Annotated walk-through: redesigning a three-helix minibinder against a Rhizobium toxin

The target is a toxin from the bacterium Rhizobium, and the binder covers a face built from one strand near the start of the chain and two helices. That face has two characters. Part of it is greasy, lined with leucines, a proline, an alanine and a phenylalanine. The rest is crowded with arginines, which carry positive charge. A good partner therefore has to offer both oily side chains and negative charge, each in the right place.

The binder is a minibinder of 86 residues, and its second and third helices do most of the touching. Everything below, both the structures and the shifts in binding, was computed by a model; nothing was measured in a laboratory.

Target sequence: MSGRYRLTPKAADDLKAINDYTARQWGHEQRRKYLGELRHRFRWLAEQPLLGRARPELRDNCYSYTQGEHLIFYAIRSPDIEILSVIHNGSLPDFLRR

Starting design: MLSEETKKEIEALLEEYYKVLSKFRESKSEEARRIYKEALDTIAFELILLAGGNKELIELAQQMANADSDSKEEAAKRFLEVSRSQ

Predicted complex (target, then binder):
Amino acid sequence: MSGRYRLTPKAADDLKAINDYTARQWGHEQRRKYLGELRHRFRWLAEQPLLGRARPELRDNCYSYTQGEHLIFYAIRSPDIEILSVIHNGSLPDFLRR
Amino acid sequence: MLSEETKKEIEALLEEYYKVLSKFRESKSEEARRIYKEALDTIAFELILLAGGNKELIELAQQMANADSDSKEEAAKRFLEVSRSQ
Repeated sequence: MSGRYRLTPKAADDLKAINDYTARQWGHEQRRKYLGELRHRFRWLAEQPLLGRARPELRDNCYSYTQGEHLIFYAIRSPDIEILSVIHNGSLPDFLRR
Repeated sequence: MLSEETKKEIEALLEEYYKVLSKFRESKSEEARRIYKEALDTIAFELILLAGGNKELIELAQQMANADSDSKEEAAKRFLEVSRSQ
């Protein structure tokens, strides 16, 4: 069962916002493609969690990876990962603000 | 609050999920099972997008992706029940 990912409620909410935004801006087909690429990246990071960038300056057990216009933040919870948030590049995720 | 349009979309996705789950259970080929597993995971992800922020729906969809086939089916049934009450 190793190499799976789980979304926090915050991350799922972030994905819904991205889904709605991309549908409005680029239409349904591009929305599906973009969200599918995010899902693929989550799986890829779950299989190889140390390929992301460690972010100890933000918090312990925090890693990031850039996918398209967004930054994926995750924690390693062996054998899985937990997706903490998915934000537009340059934003500070809410979970780091407490 | 889920719109009626969203609830109809959820029902359609769950109907497809059951069909794919049946094929997954019947498959003897490792390649076929992998293909069906990928389809199940894709549907579960779409359901997460439709659930947005609802913790119970999100957890049920993650069980649909990650749990064994009997637990997947039970999670799908519960997802439908919960979504109708939203």

In the starting model, helix 2 of the binder laid F45, I48 and L49 over the target's greasy residues, which include L7, L15, L35 and F42. On the same helix, E38 paired with the target's R39 and R43, E46 paired with R31, and T42 hydrogen-bonded to R39. Helix 3 added K55 against P9, I58 against A12, E59 paired with R6, Q62 against R6 and L7, and N66 beside R4. Each trial altered one or two binder residues in the working design, meaning the best version so far.

Trial 1 was Q to N at position 62, on helix 3. Predicted binding was much weaker, and the working design stayed as it was. Q62 had rested on the target's R6 and L7 while its side chain hydrogen-bonded to the backbone of L7. N62 kept that hydrogen bond and the contact with R6 but lost the contact with L7. Asparagine is shorter than glutamine, so reduced reach is a likely reason.

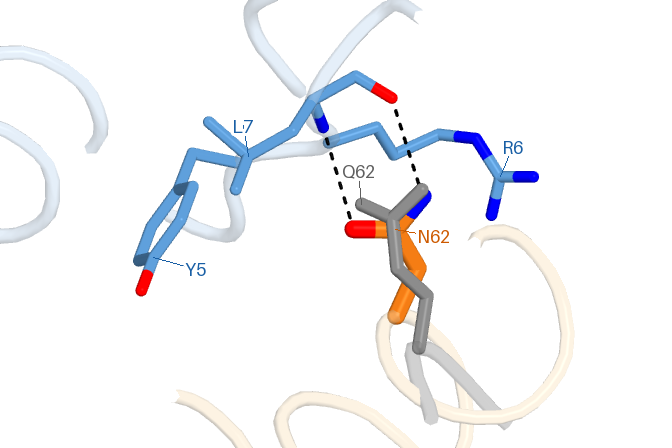
Q62N on the binder beside the target's Y5, R6 and L7, with the old side chain in gray, the new one in orange and the target's residues in blue. Throughout, dashed lines are the polar contacts of just the one model drawn; the description keeps to bonds found in a majority of the models.

Trial 2 paired E to K at position 46 with I to L at position 48, both on helix 2. The variant was far less likely to bind, by the model, and neither change was kept. E46 had formed a salt bridge with the target's R31, and I48 had sat against L7. The model could not place the variant with confidence, so its new contacts can't be read. Lysine would bring positive charge towards an arginine, which probably hurt, but the two changes were not separated.

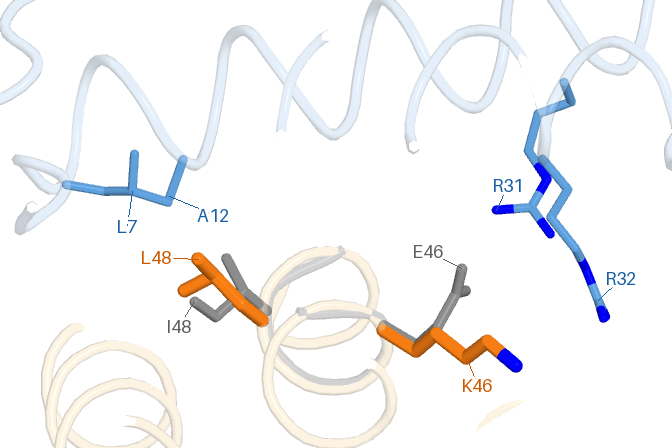
E46K and I48L, laid onto the earlier design's pose, near the target's L7, A12, R31 and R32.

Trial 3 combined E to R at position 38, on helix 2, with K to I at position 55, on helix 3. Together they were predicted to be very harmful, and the working design was left alone. E38 had bridged the target's R39 and R43, while K55 had lain against P9. Again the variant had no trustworthy placement. Putting an arginine where a glutamate had faced two arginines likely swapped attraction for repulsion, though the share due to K55I is unknown.

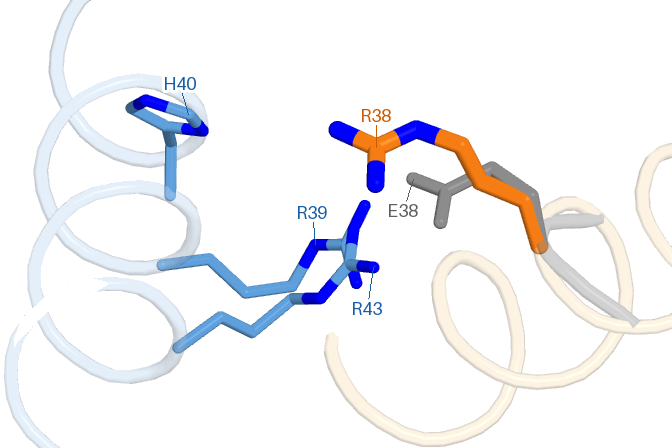
E38R, laid onto the earlier design's pose, near the target's R39, H40 and R43.

Trial 4 made two changes on helix 2: E to D at position 38 and D to E at position 41. Predicted affinity increased, and both changes were carried forward. D38 now bridged only the target's R39, whereas E38 had reached R39 and R43. E41 bridged both arginines, where D41 had merely grazed R39. N66 also gained a hydrogen bond to the backbone of Y5. The longer glutamate may suit position 41 better, but this trial can't divide the credit.

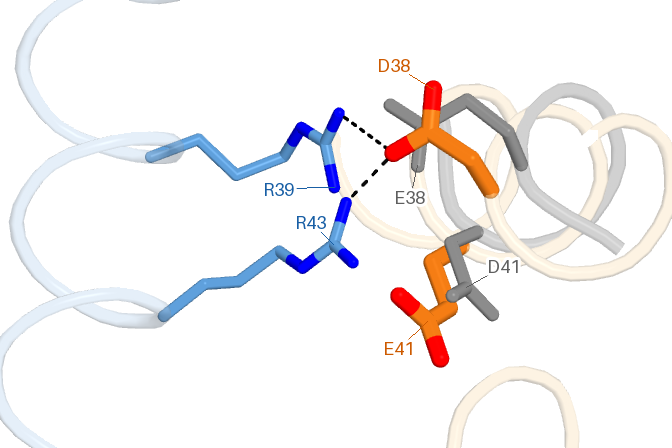
E38D and D41E on the binder, facing the target's R39 and R43.

Trial 5 joined T to I at position 42, on helix 2, to E to T at position 59, on helix 3. Predicted binding was weaker, and both changes were dropped. T42 had hydrogen-bonded to the target's R39; I42 only rested against it. E59 had held a salt bridge with R6, and T59 made no lasting contact. The hydrogen bond from N66 to the backbone of Y5 vanished too. Losing a negative charge beside R6 is a plausible cost, but the pair was not split.

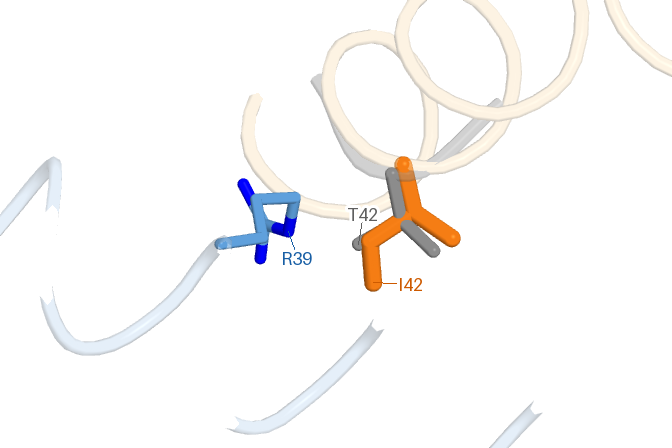
T42I on the binder beside the target's R39.

Trial 6 tested E to D at position 41 and E to W at position 46, both on helix 2. The model judged the variant far less likely to bind, so E41 and E46 remained. E41 had been bridging the target's R39 and R43, and E46 had been bridging R31. No reliable pose emerged for the variant. Tryptophan carries no charge to offer R31, which may be part of the problem; how much the shorter aspartate mattered is unclear.

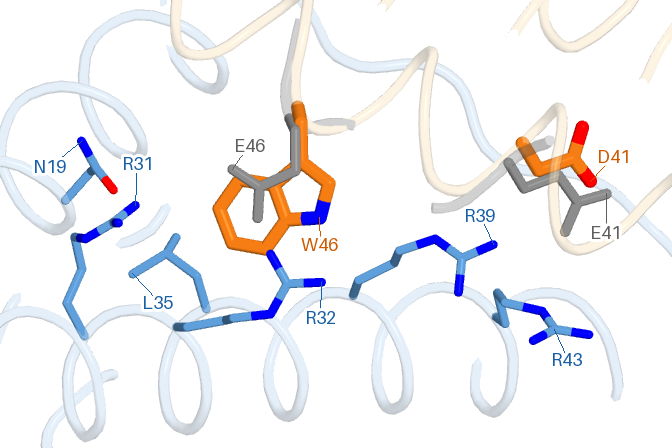
E41D and E46W on the binder, near the target's N19, R31, R32, L35, R39 and R43.

Trial 7 brought together I to K at position 48, on helix 2, and Q to Y at position 62, on helix 3. The pair was predicted to be severely harmful and was not adopted. I48 had been packed against the target's L7, and Q62 had touched R6 and L7 while hydrogen-bonding to the backbone of L7. The variant's placement was too uncertain to interpret. A charged lysine is a poor match for a leucine, which may explain some of the loss.

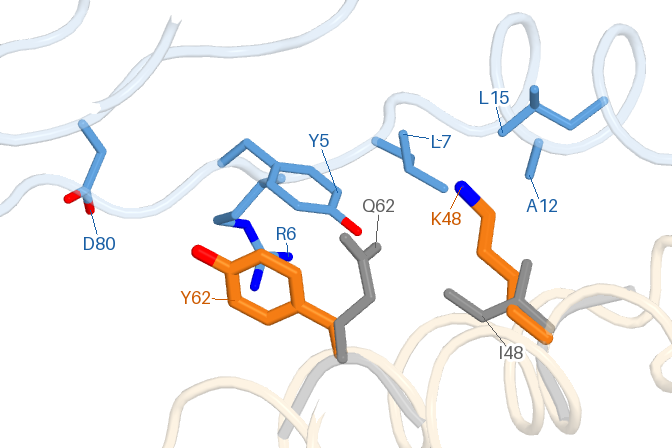
I48K and Q62Y, laid onto the earlier design's pose, near the target's Y5, R6, L7, A12, L15 and D80.

Trial 8 was a single change, L to F at position 49, on helix 2. Predicted affinity decreased sharply, and the leucine stayed. L49 had nestled among the target's L15, N19 and L35. With phenylalanine there, the model no longer gave a dependable pose. Both side chains are greasy, so oiliness is not the difference; the larger aromatic ring may simply not fit.

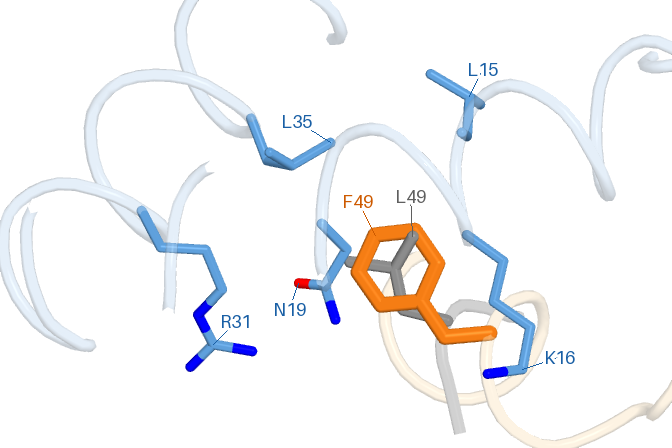
L49F on the binder, near the target's L15, K16, N19, R31 and L35.

Trial 9 set D to E at position 38, on helix 2, alongside Q to N at position 62, on helix 3. The variant's predicted binding was much weaker, and the working design did not change. E38 bridged both R39 and R43 of the target, where D38 had bridged only R39. N62 again kept its hydrogen bond to the backbone of L7 but no longer rested on that leucine's side. F45 gained contact with L7, and I48 with A12. The shorter side chain at 62 is a reasonable suspect, since Q62N alone had been just as poor in the first trial.

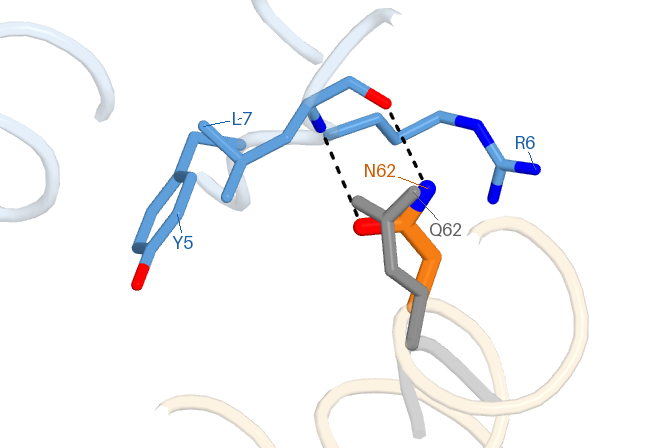
Q62N on the binder beside the target's Y5, R6 and L7.

Trial 10 was D to E at position 38 alone. It was predicted to be harmful, though less drastically than the previous pair, and D38 was retained. E38 recovered salt bridges with both R39 and R43, yet the hydrogen bond from N66 to the backbone of Y5 disappeared. Counting charge pairs would have favored the glutamate, so the contacts don't really explain this result. It does show that, with E41 in place, the model prefers the shorter acid at 38.

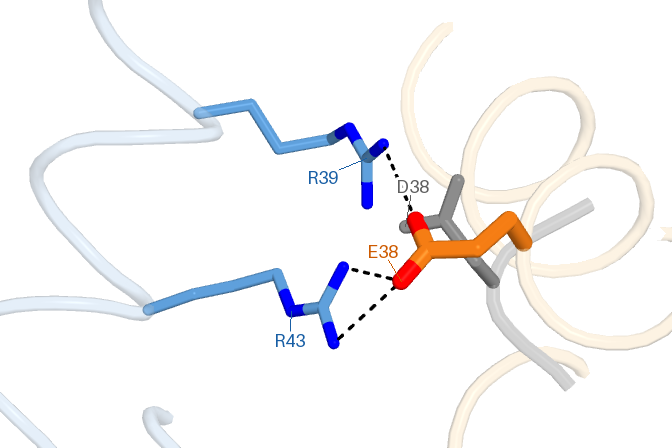
D38E on the binder, facing the target's R39 and R43.

Trial 11 coupled F to Y at position 45, on helix 2, with G to N at position 53, in the loop that follows. By the model, the variant was far less likely to bind, and it was set aside. F45 had been surrounded by the target's L15, L35, R39 and F42, while G53 had only brushed D13 and K16. No confident arrangement was found for the variant. Tyrosine adds a polar hydroxyl to a largely greasy spot, a possible cause, but G53N could also have contributed.

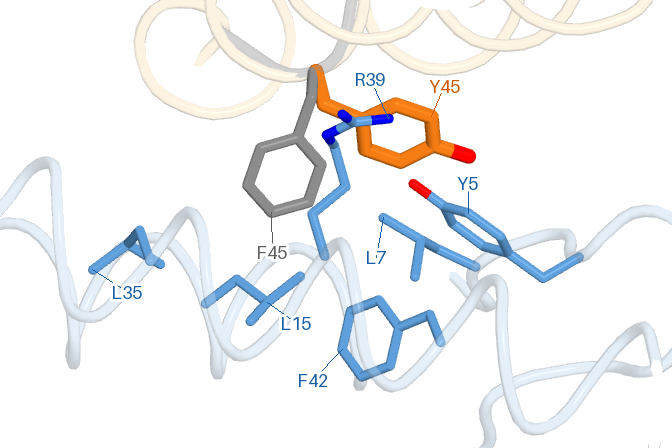
F45Y, laid onto the earlier design's pose, near the target's Y5, L7, L15, L35, R39 and F42.

Trial 12 made K to D at position 37 and T to K at position 42, both on helix 2. Predicted binding was stronger, and both changes joined the working design. K37 had made no lasting contact; D37 formed salt bridges with the target's R4 and R43. K42 gave up the hydrogen bond T42 had made to R39 and rested against that arginine instead. E41 gained a hydrogen bond to Y5 and contacts with Y5 and R39. The new negative charge at 37 is the likelier help, but the trial doesn't isolate it.

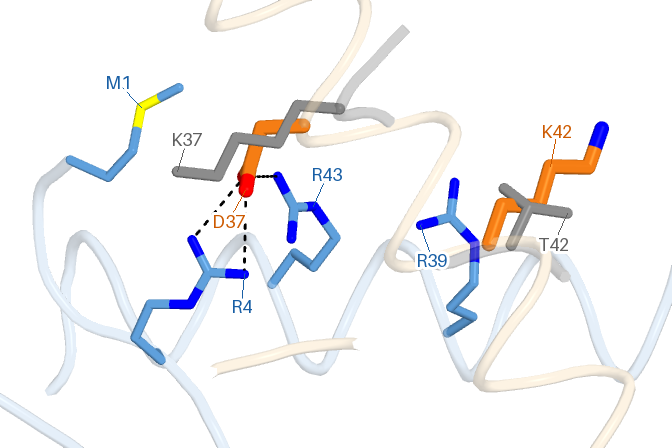
K37D and T42K on the binder, near the target's M1, R4, R39 and R43.

Trial 13 was E to I at position 41 by itself. Predicted affinity fell steeply, and E41 was kept. The glutamate had bridged the target's R39 and R43 and hydrogen-bonded to Y5. I41 only skimmed R4, Y5 and R43, and the salt bridge between D38 and R39 was lost as well. An uncharged side chain can't pair with arginines, which probably accounts for much of the drop.

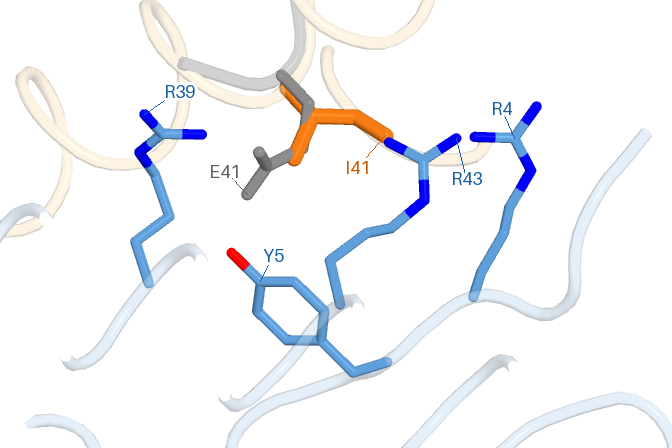
E41I on the binder, near the target's R4, Y5, R39 and R43.

Trial 14 matched E to K at position 41 with F to L at position 45, both on helix 2. The two were together predicted to be highly damaging, and neither was taken up. E41 had held R39, R43 and Y5 of the target, and F45 had filled the space by L15, L35, R39 and F42. The variant could not be positioned reliably. Reversing the charge at 41, close to arginines, probably hurt; the effect of trading the aromatic ring for leucine can't be told apart.

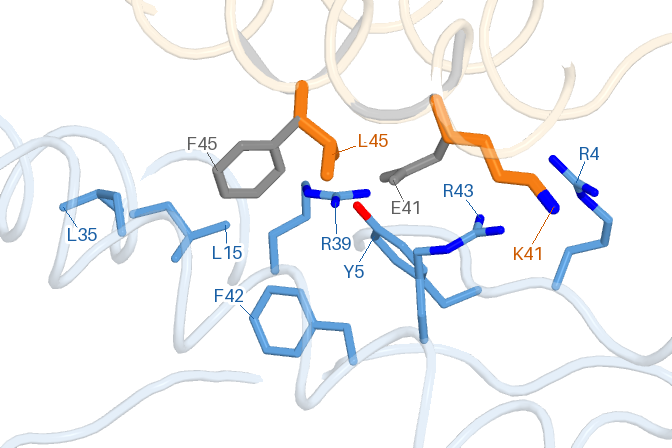
E41K and F45L, laid onto the earlier design's pose, near the target's R4, Y5, L15, L35, R39, F42 and R43.

Trial 15 put E to R at position 41 together with I to L at position 48. Predicted binding was again much weaker, and the working design held. R41 sat close to the target's R4, like charge against like, and the contacts E41 had made were gone. D37 lost its salt bridges with R4 and R43, and F45 lost its contact with F42. L48 still touched L7, as I48 had. Repulsion around R41 is the natural suspect, although I48L was not tested alone.

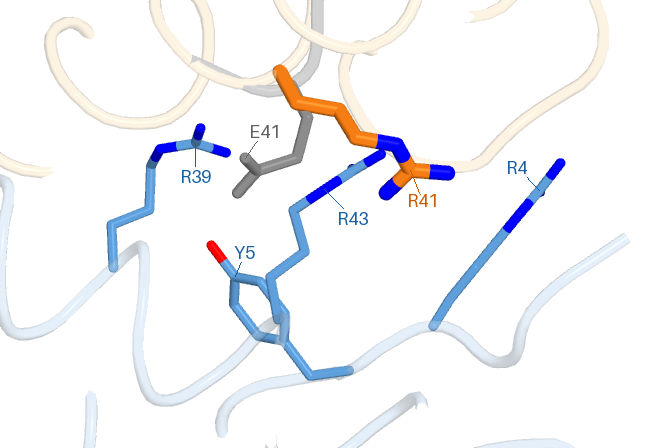
E41R on the binder, near the target's R4, Y5, R39 and R43.

Trial 16 changed neighbors on helix 2: D to E at position 37 and D to W at position 38. The variant was less likely to bind, by the model, and both aspartates stayed. E37 bridged the target's R4 but no longer R43. W38 still lay against R43, without the salt bridges D38 had made to R39 and R43. On helix 3, a hydrogen bond to R4 passed from the backbone of A65 to that of N66. Lost negative charge at 38 may be the main cost, but the changes came as a pair.

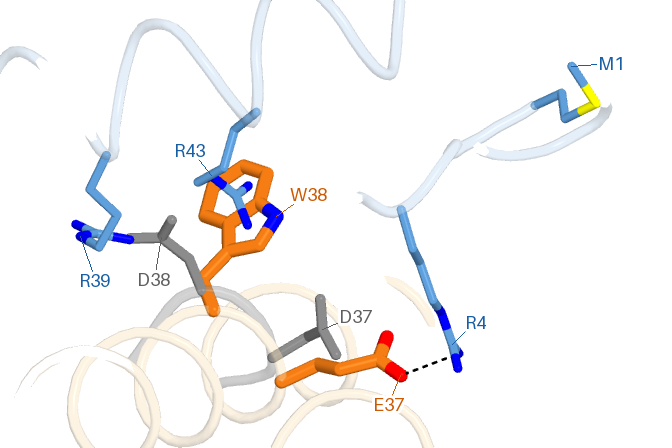
D37E and D38W on the binder, near the target's M1, R4, R39 and R43.

Trial 17 was I to V at position 58, on helix 3. It was predicted to be helpful, and V58 entered the working design. I58 had packed against the target's A12; the smaller V58 only grazed L7, T8, P9 and A12. Elsewhere, I48 gained contact with A12, and the backbones of D38 and G53 gained hydrogen bonds to R39 and D13. Against that, D37 lost its bridge to R43, E41 its packing on R43, and Q62 its contact with L7. With gains and losses this mixed, the contacts don't settle why valine did better.

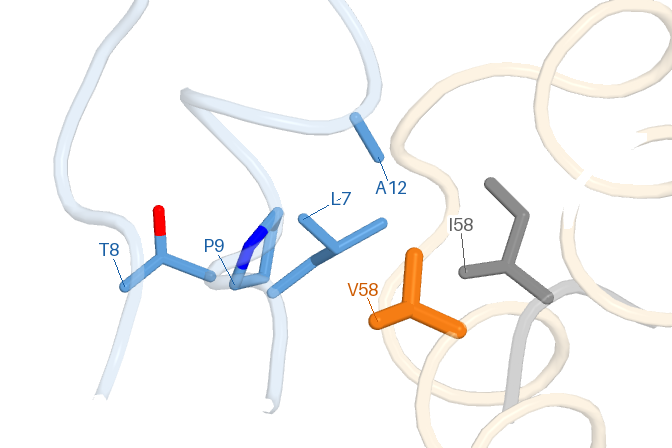
I58V on the binder, near the target's L7, T8, P9 and A12.

Trial 18 placed L to Y at position 49 and L to F at position 50, both on helix 2. Predicted affinity decreased, and both leucines remained. Y49 touched the same L15, N19 and L35 of the target as L49 had. F50 brushed K16, N19 and R31, where L50 had brushed only K16. V58 and Q62 even gained contacts, with A12 and L7. The contact list therefore doesn't explain the loss; extra bulk at 49 is one possibility.

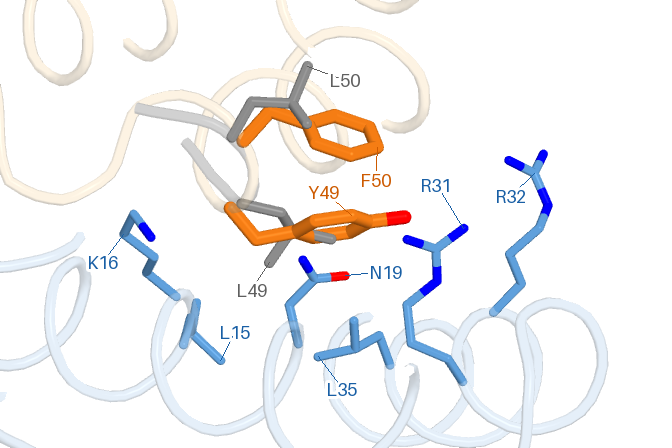
L49Y and L50F on the binder, near the target's L15, K16, N19, R31, R32 and L35.

The best design overall was thus the one reached in trial 17. It differs from the start by K37D, E38D, D41E, T42K and I58V, and its predicted binding is much stronger than the starting design's.

Final design: MLSEETKKEIEALLEEYYKVLSKFRESKSEEARRIYDDALEKIAFELILLAGGNKELVELAQQMANADSDSKEEAAKRFLEVSRSQ

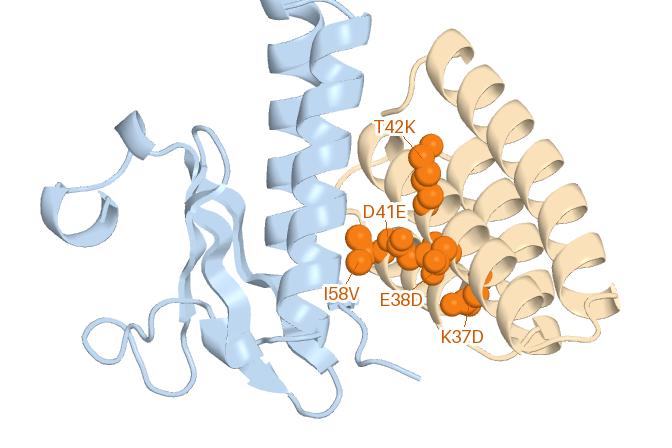
The whole final complex, with the target in pale blue, the binder in pale orange and the side chains that differ from the start shown as orange spheres.

What this target seems to want, first of all, is negative charge on helix 2 facing its arginines. The predictions favor glutamate at 41, where isoleucine alone was very costly and every other replacement, each tested with a partner, also did badly. They favor aspartate at 38, since glutamate alone was worse. Aspartate at 37 looks useful beside R4, but it arrived with K42, so neither has separate credit. E46 by R31 and E59 by R6 look worth keeping, with less certainty, because they were only ever changed in pairs.

The greasy part asks for a close fit. Leucine is favored at 49, where phenylalanine alone was very harmful and tyrosine did poorly in a pair. F45 and I48 cover the target's leucines, and every variant at either position lost ground, though always with a second change. Valine is favored over isoleucine at 58. At 62, glutamine is favored for its length as well as its polarity, because asparagine kept the hydrogen bond and still fared badly.

What to avoid, on these predictions, is positive charge at 38, 41 or 46, larger aromatic rings at 49, and a shortened side chain at 62. K42 is a reminder that a lysine near an arginine is not always penalized. Contact counts alone are also a weak guide: D38 was preferred over a glutamate that made more salt bridges.